# Minibinder substitutions against a NusG-like N-terminal domain-containing protein

The site on this target, a NusG-like N-terminal domain-containing protein from Prevotellaceae, posed a mixed chemical problem. A binder had to cover exposed proline and aromatic rings while accommodating the backbone polar groups and lysines beside them. All structures and binding effects here were computed, not measured.

Target sequence: MDALTNANKATSPITRCGLTPMAIPEAVNAQKGVSVEYAPDPDKRWYVLRASYGREILAEQLLIQSGVYAYVPKRYTYIEVKGRPKKVLQCLIANIVFAYLIPRQAMMFVRNNDPDEPSPAPQLSEFLSFYYNHFVEGENWRNPPLTIPEHEMLNFIRATCTNDENLLMLQGGDFHYKTDDEVEVICGQFKGVRGRVIRARGQQRVLVALTALNCLCATAYIPTPFLQKI

Starting 86-residue minibinder: MDISSFSWDELKQDFGYMLNYFANIKDEDDKKLIKKLSKEVVKEMEKKPNKKQEEEYEVFKKVVKELEDGVDPKEIYEKYKEAFKN

A model of the two together, with the target as the first chain:
């Protein structure tokens, strides 16, 4: 139970996952003395939320301030400003913030909330909405809000939370599988990540997926001794 | 994973990466594991040297010995980093 205290000192990601051997980092925005500890909860779901107008980082911050474990995948990159390289933190997936919420809570944060049920963060309702699962029908012939299975989401967070500039978002044809075997990373910044071994951009990497989004992401280079068949 | 089919250059790349990571990390479990894995890589290198590779292999053995002796990883990296460049 000590990770929360460390998160409040935050100049770097502080991780705690109460039920797994590999802690998930707190959100990388160790800012303003606010953090949320991840704890598995059978009533919660990992929602894929749409943050309009490129406001996914603001959404992440407001959700965290409201006590919600939220996550925007990011990567360091360099842009040129007036001829000078400048290091910036850019979102890996446009307009997406992942949030770990009870379904009733999720309804309270998104656009078109019932005026008789006030939002805990009214600013969010101006630009936050659901993505929907178009391949499954929910009650009353409506598509349900899109969610990510917990195991996929935790794996994805472990793979992306370091913000490594060499993380890759991939499409089919961008890589080659090296083996049919699934591996787990046993050492290094990607410890605990599971996936298949690929070669992309001339380097050995581990591929992870968010199936509902058709999202493929690869780690930075991982040496073979850091990989163990599972 | 099984590294027994790896070329000398592949083993060398992996070893160089692990040494650099060791020099820059504070996680004690990772440090212990890297020491073990480094020995496994050097053991695999033992099977493959030609004349040039024998010279590199002797350097890599020194690196492992210094890791085992508890030499400061940053000193090891700075001392041997040119040996790992391609």

The binder's first helix lay across target Tyr221 to Phe226, its second helix reached the target loop from Ile186 to Lys191, and its N-terminus met target Thr224 and Leu227. Each step made one substitution in the reference, the best binder so far, and was judged against it. Only improvements were carried forward.

Step 1. The aspartate 14 to tryptophan variant received a strongly detrimental predicted verdict. In the first helix, Asp14 had hydrogen-bonded to target Tyr221 and the Thr224 backbone while resting against Pro223 and Pro225. The variant could not be placed reliably, but a bulky indole probably suited this polar niche poorly.

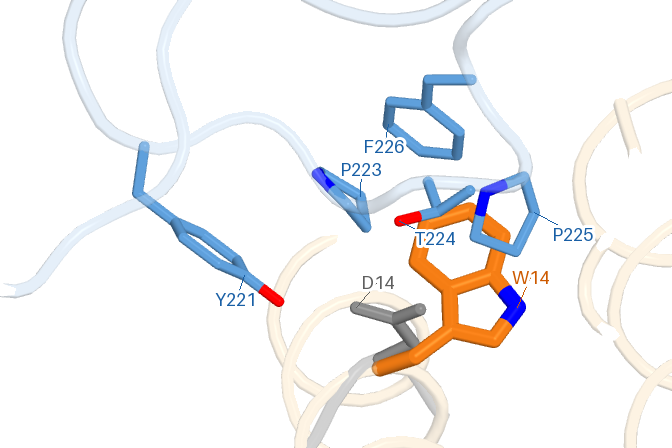
Aspartate 14 (gray) to tryptophan (orange), overlaid on the reference pose, with target Tyr221 and Pro223 to Phe226 in blue. The close-ups each come from a single predicted structure, whose polar contacts are dashed; only those that persist from model to model count as bonds in the text.

Step 2. For predicted binding, methionine 18 to phenylalanine was very harmful. Met18, one turn along the first helix, had lain against target Pro225 and Phe226. No dependable arrangement emerged for the variant, perhaps because a rigid ring could not fit where a flexible chain had.

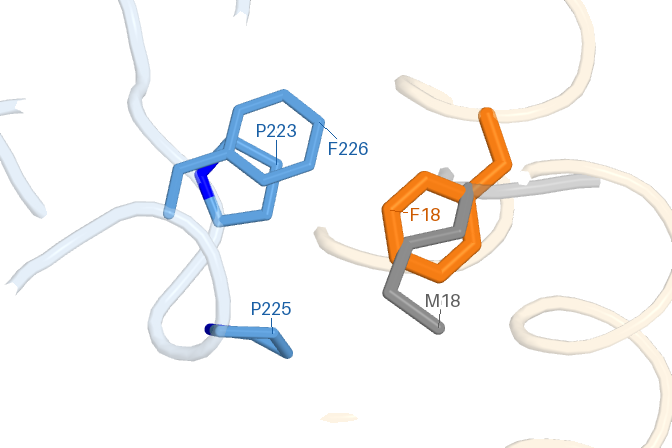
Methionine 18 to phenylalanine, with target Pro223, Pro225 and Phe226.

Step 3. The tyrosine 17 to isoleucine variant was predicted to associate less readily than the reference. This first-helix ring had spanned target Tyr221, Pro223 and Phe226, which a shorter, branched side chain presumably could not do. The variant's position on the target was uncertain.

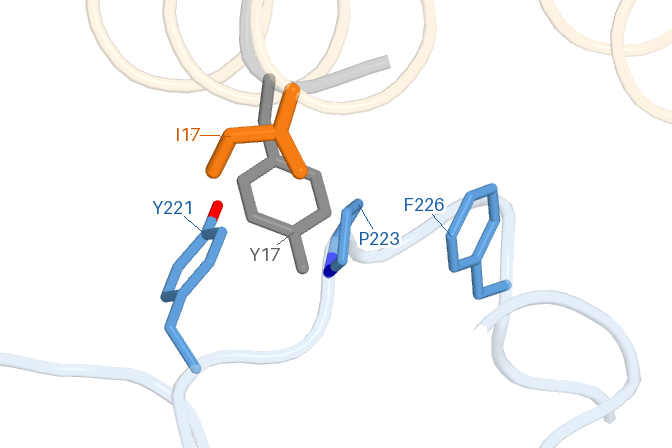
Tyrosine 17 to isoleucine, with target Tyr221, Pro223 and Phe226.

Step 4. Aspartate 14 to tyrosine greatly destabilized the modelled complex, leaving no trustworthy placement. A hydroxyl at the end of a large ring apparently could not replace the compact carboxylate's hydrogen bonds to target Tyr221 and Thr224.

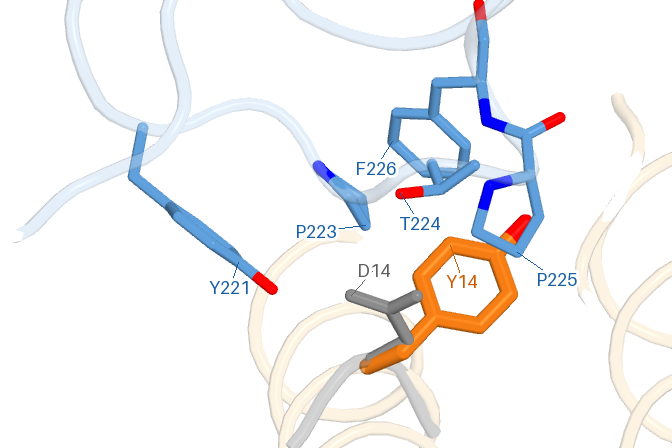
Aspartate 14 to tyrosine, overlaid on the reference pose, with target Tyr221 and Pro223 to Phe226.

Step 5. For aspartate 30 to serine, the computed verdict was little change. In the second helix, Asp30 had touched target Cys187 and formed a salt bridge with Lys191, whereas serine only grazed target Cys17. The salt bridge therefore seemed dispensable in this background.

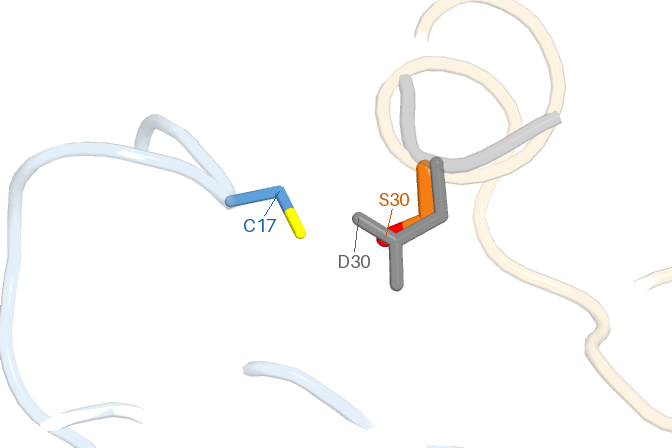
Aspartate 30 to serine, with the earlier binder overlaid on the new pose near target Cys17.

Step 6. For predicted binding, methionine 1 to tyrosine was essentially inconsequential. The terminal residue still met target Thr224 and Leu227, and the ring added contact with Val183. The backbone-to-backbone hydrogen bond with Leu227 also survived, which may explain the tolerance.

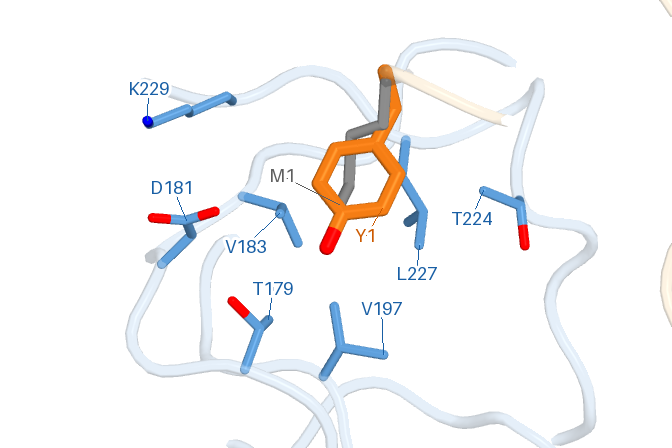
Methionine 1 to tyrosine, with the earlier binder overlaid on the new pose near target Val183, Thr224 and Leu227.

Step 7. The aspartate 14 to histidine variant was expected to associate far less readily than the reference. Its binding geometry was unresolved. Histidine can form hydrogen bonds, but its size and lack of negative charge probably made it a poor partner for target Tyr221 and the Thr224 backbone.

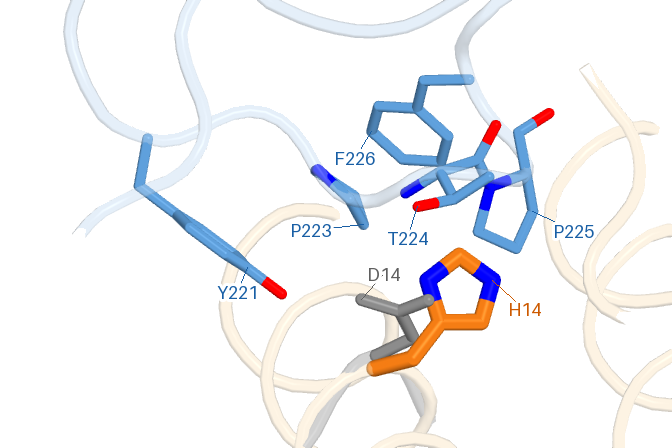
Aspartate 14 to histidine, overlaid on the reference pose, with target Tyr221 and Pro223 to Phe226.

Step 8. Aspartate 30 to methionine destabilized the predicted complex, and no reliable pose emerged. Serine had given up the salt bridge to target Lys191 without penalty, so the likelier problem was a long, nonpolar side chain beside that loop.

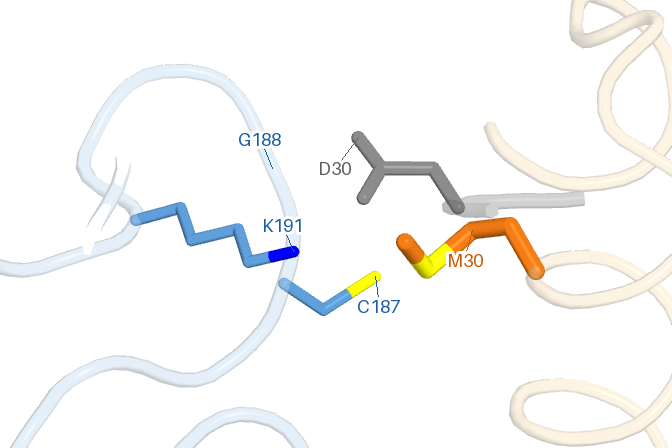
Aspartate 30 to methionine, with target Cys187, Gly188 and Lys191.

Step 9. The predicted verdict on methionine 45 to leucine was beneficial, and this variant became the reference. Neither residue at this second-helix position touched the target consistently, so contacts did not explain the gain. Leucine may have improved the binder's own packing.

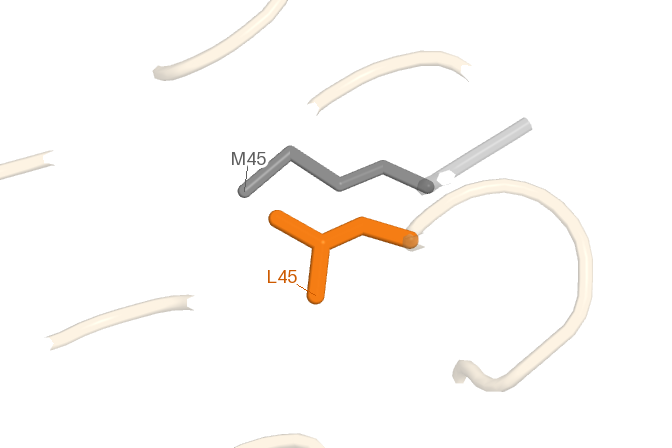
Methionine 45 to leucine, with no target residue close enough to draw.

Step 10. For computed binding, isoleucine 34 to leucine made little difference and was not kept. The binder shifted, and this second-helix position lost steady contact with target Cys187 and Phe226. Binder Asp30 and Leu33 parted from target Lys191 and Ile186, respectively, while binder Phe22 reached target Phe226, possibly compensating.

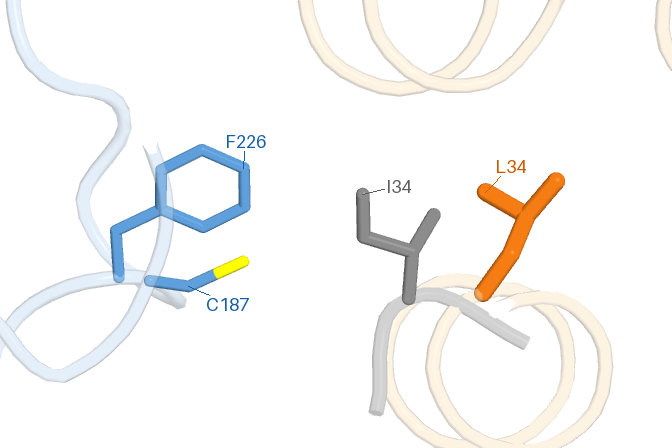
Isoleucine 34 to leucine, with target Cys187 and Phe226.

Step 11. The leucine 33 to tyrosine variant was predicted to associate less readily than the reference. Like leucine, tyrosine met target Ile186 and Cys187 from the second helix. However, the binder moved, separating its Met1 from target Val197 and its Ile3 from target Thr224. Accommodating the larger ring may have cost those distant contacts.

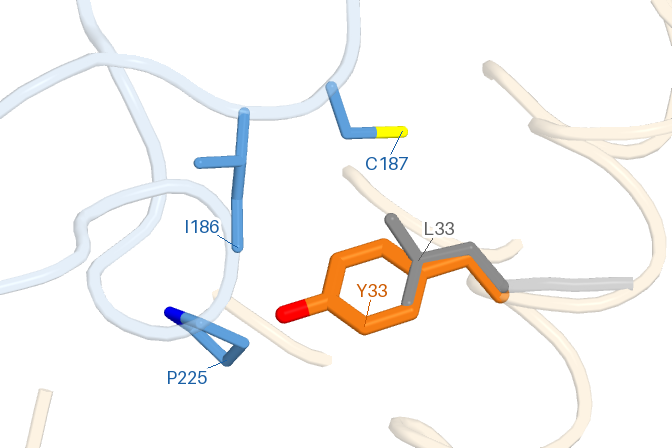
Leucine 33 to tyrosine, with target Ile186, Cys187 and Pro225.

Step 12. Tyrosine 17 to isoleucine, now in the Leu45 background, greatly destabilized the modelled complex. Again the variant could not be positioned with confidence, supporting the inference that a broad ring mattered across target Tyr221, Pro223 and Phe226.

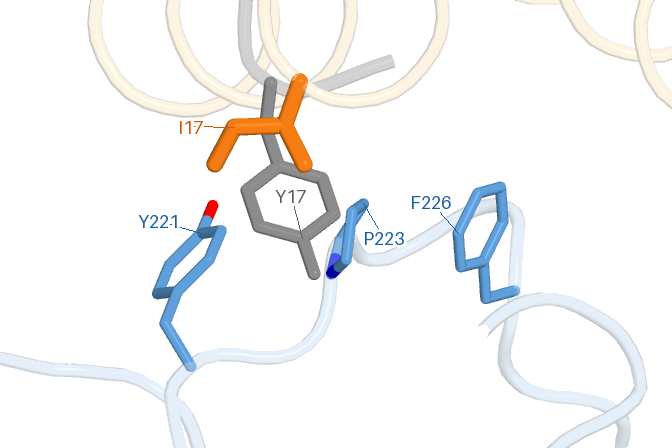
Tyrosine 17 to isoleucine, beside target Tyr221, Pro223 and Phe226.

Step 13. The tyrosine 21 to glutamine variant drew a detrimental computed verdict. Tyr21 in the first helix had covered target Gly188 and Phe226, while glutamine made no lasting contact. A flat ring probably suited that surface better than a flexible amide.

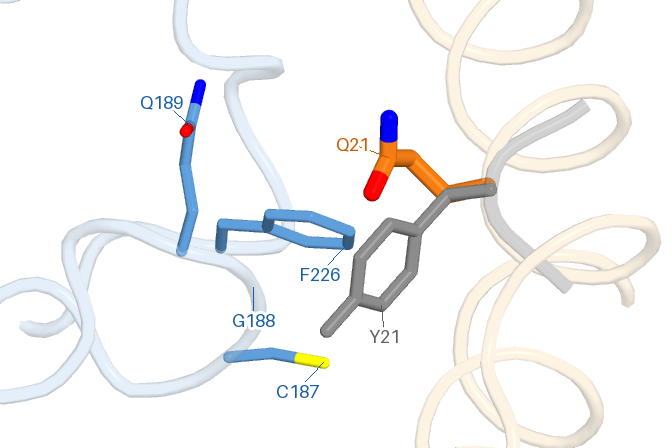
Tyrosine 21 to glutamine, with target Cys187, Gly188, Gln189 and Phe226.

Step 14. For predicted binding, isoleucine 25 to threonine was highly beneficial, and it joined Leu45 in the reference. Neither residue, in the loop between the first two helices, held a steady target contact. Nearby, binder Asp27 gained a salt bridge to target Lys191, and binder Asp30 a hydrogen bond to the target's Gly188 backbone. Binder Glu10 lost a salt bridge to target Lys178, and binder Asp14 lost packing against target Thr224. The smaller, polar threonine may have let the loop present its acidic neighbours more favorably.

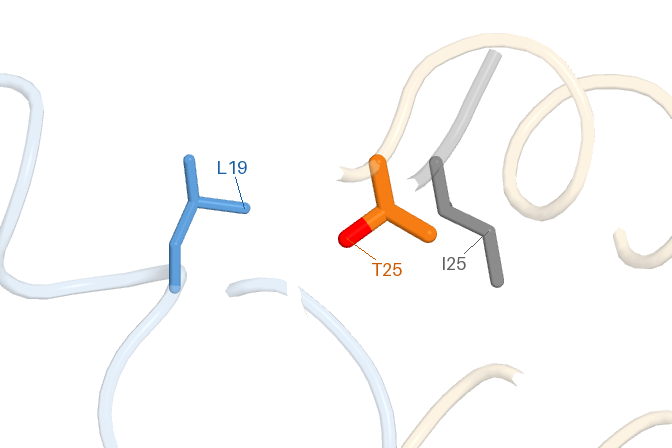
Isoleucine 25 to threonine, with target Leu19.

Step 15. The aspartate 14 to asparagine variant was expected to associate far less readily than the reference. Asparagine retained contact with target Pro223 and Pro225 and the hydrogen bond to the Thr224 backbone, but lost hydrogen bonding to Tyr221. Since size hardly changed, the carboxylate itself appeared important. Negative charge often suits the start of a helix, where target Thr224 sat.

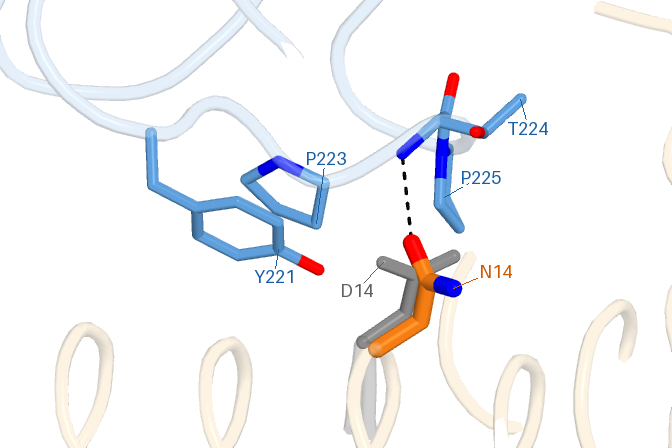
Aspartate 14 to asparagine, with target Tyr221, Pro223, Thr224 and Pro225.

Step 16. Phenylalanine 6 to leucine stabilized the predicted complex and was carried forward. Both residues touched target Thr224 from the N-terminal loop. Binder Met1 lost contact with target Thr224, and binder Met18 with target Pro223, so the contacts offered no clear reason for the gain.

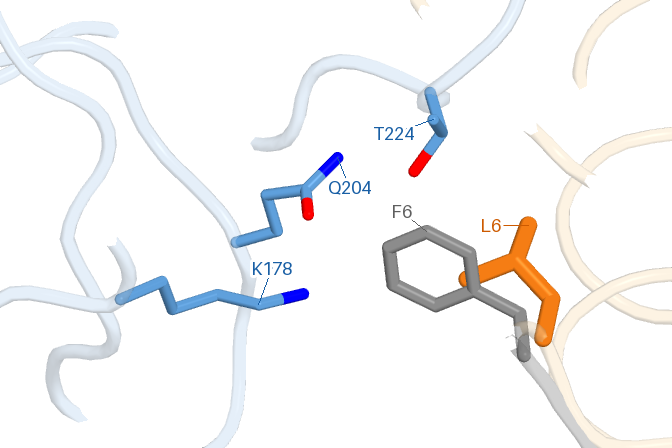
Phenylalanine 6 to leucine, with target Lys178, Gln204 and Thr224.

Step 17. The computed verdict on leucine 19 to methionine was roughly neutral, so leucine stayed. Neither engaged the target steadily from this first-helix position. Binder Ile3 picked up contact with target Thr224, and binder Met18 with target Pro223, without evident benefit.

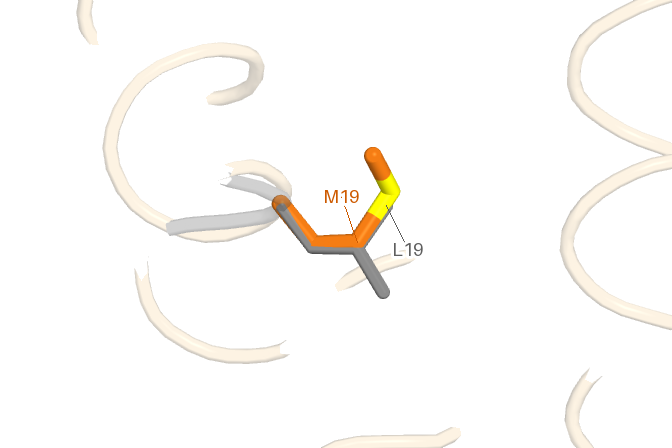
Leucine 19 to methionine, with no target residue close enough to draw.

Step 18. For predicted binding, leucine 6 to alanine was largely inconsequential, and the reference stood. Alanine no longer reached target Thr224 consistently. The earlier gain here may therefore have come from removing phenylalanine rather than from leucine's own contact.

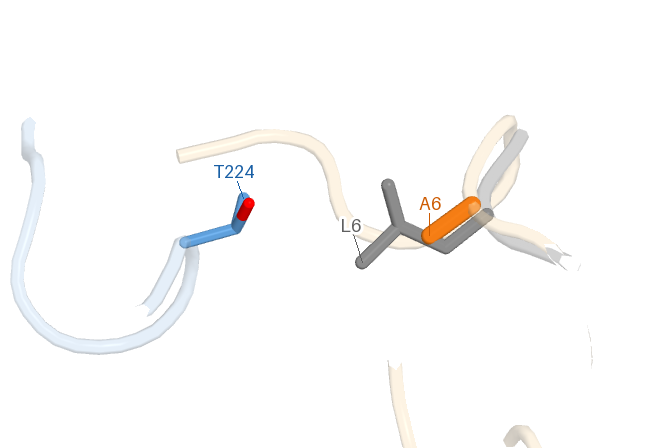
Leucine 6 to alanine, with target Thr224.

The best design combined methionine 45 to leucine, isoleucine 25 to threonine and phenylalanine 6 to leucine. It was predicted to bind far better than the start, with a confidently modelled interface.

Final sequence: MDISSLSWDELKQDFGYMLNYFANTKDEDDKKLIKKLSKEVVKELEKKPNKKQEEEYEVFKKVVKELEDGVDPKEIYEKYKEAFKN

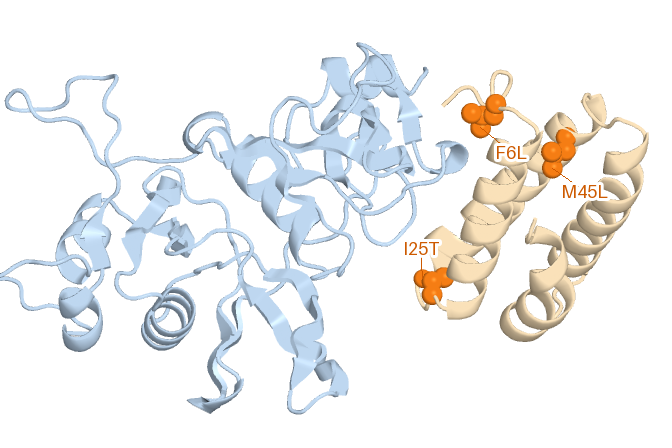
The final complex, with the target pale blue, the binder pale orange and side chains differing from the start as orange spheres.

The predictions favored a binder with aspartate at position 14, hydrogen-bonded to target Tyr221 and the Thr224 backbone. Beside it, they favored aromatic rings at 17 and 21 and a flexible methionine at 18, all meeting target Phe226. Binder Leu33, Ile34 and the untested Leu37 completed the nonpolar surface. Binder Asp27 and Asp30 faced target Lys191, although serine also served at 30. Threonine at 25 and leucine at 45 appeared to help indirectly, while position 6 suited leucine or alanine, and position 1 accepted tyrosine with its backbone bond intact.

The predictions disfavored rings or a neutral amide at binder position 14, loss of the rings at 17 and 21, the aromatics tried at 6, 18 and 33, and a long nonpolar chain at 30.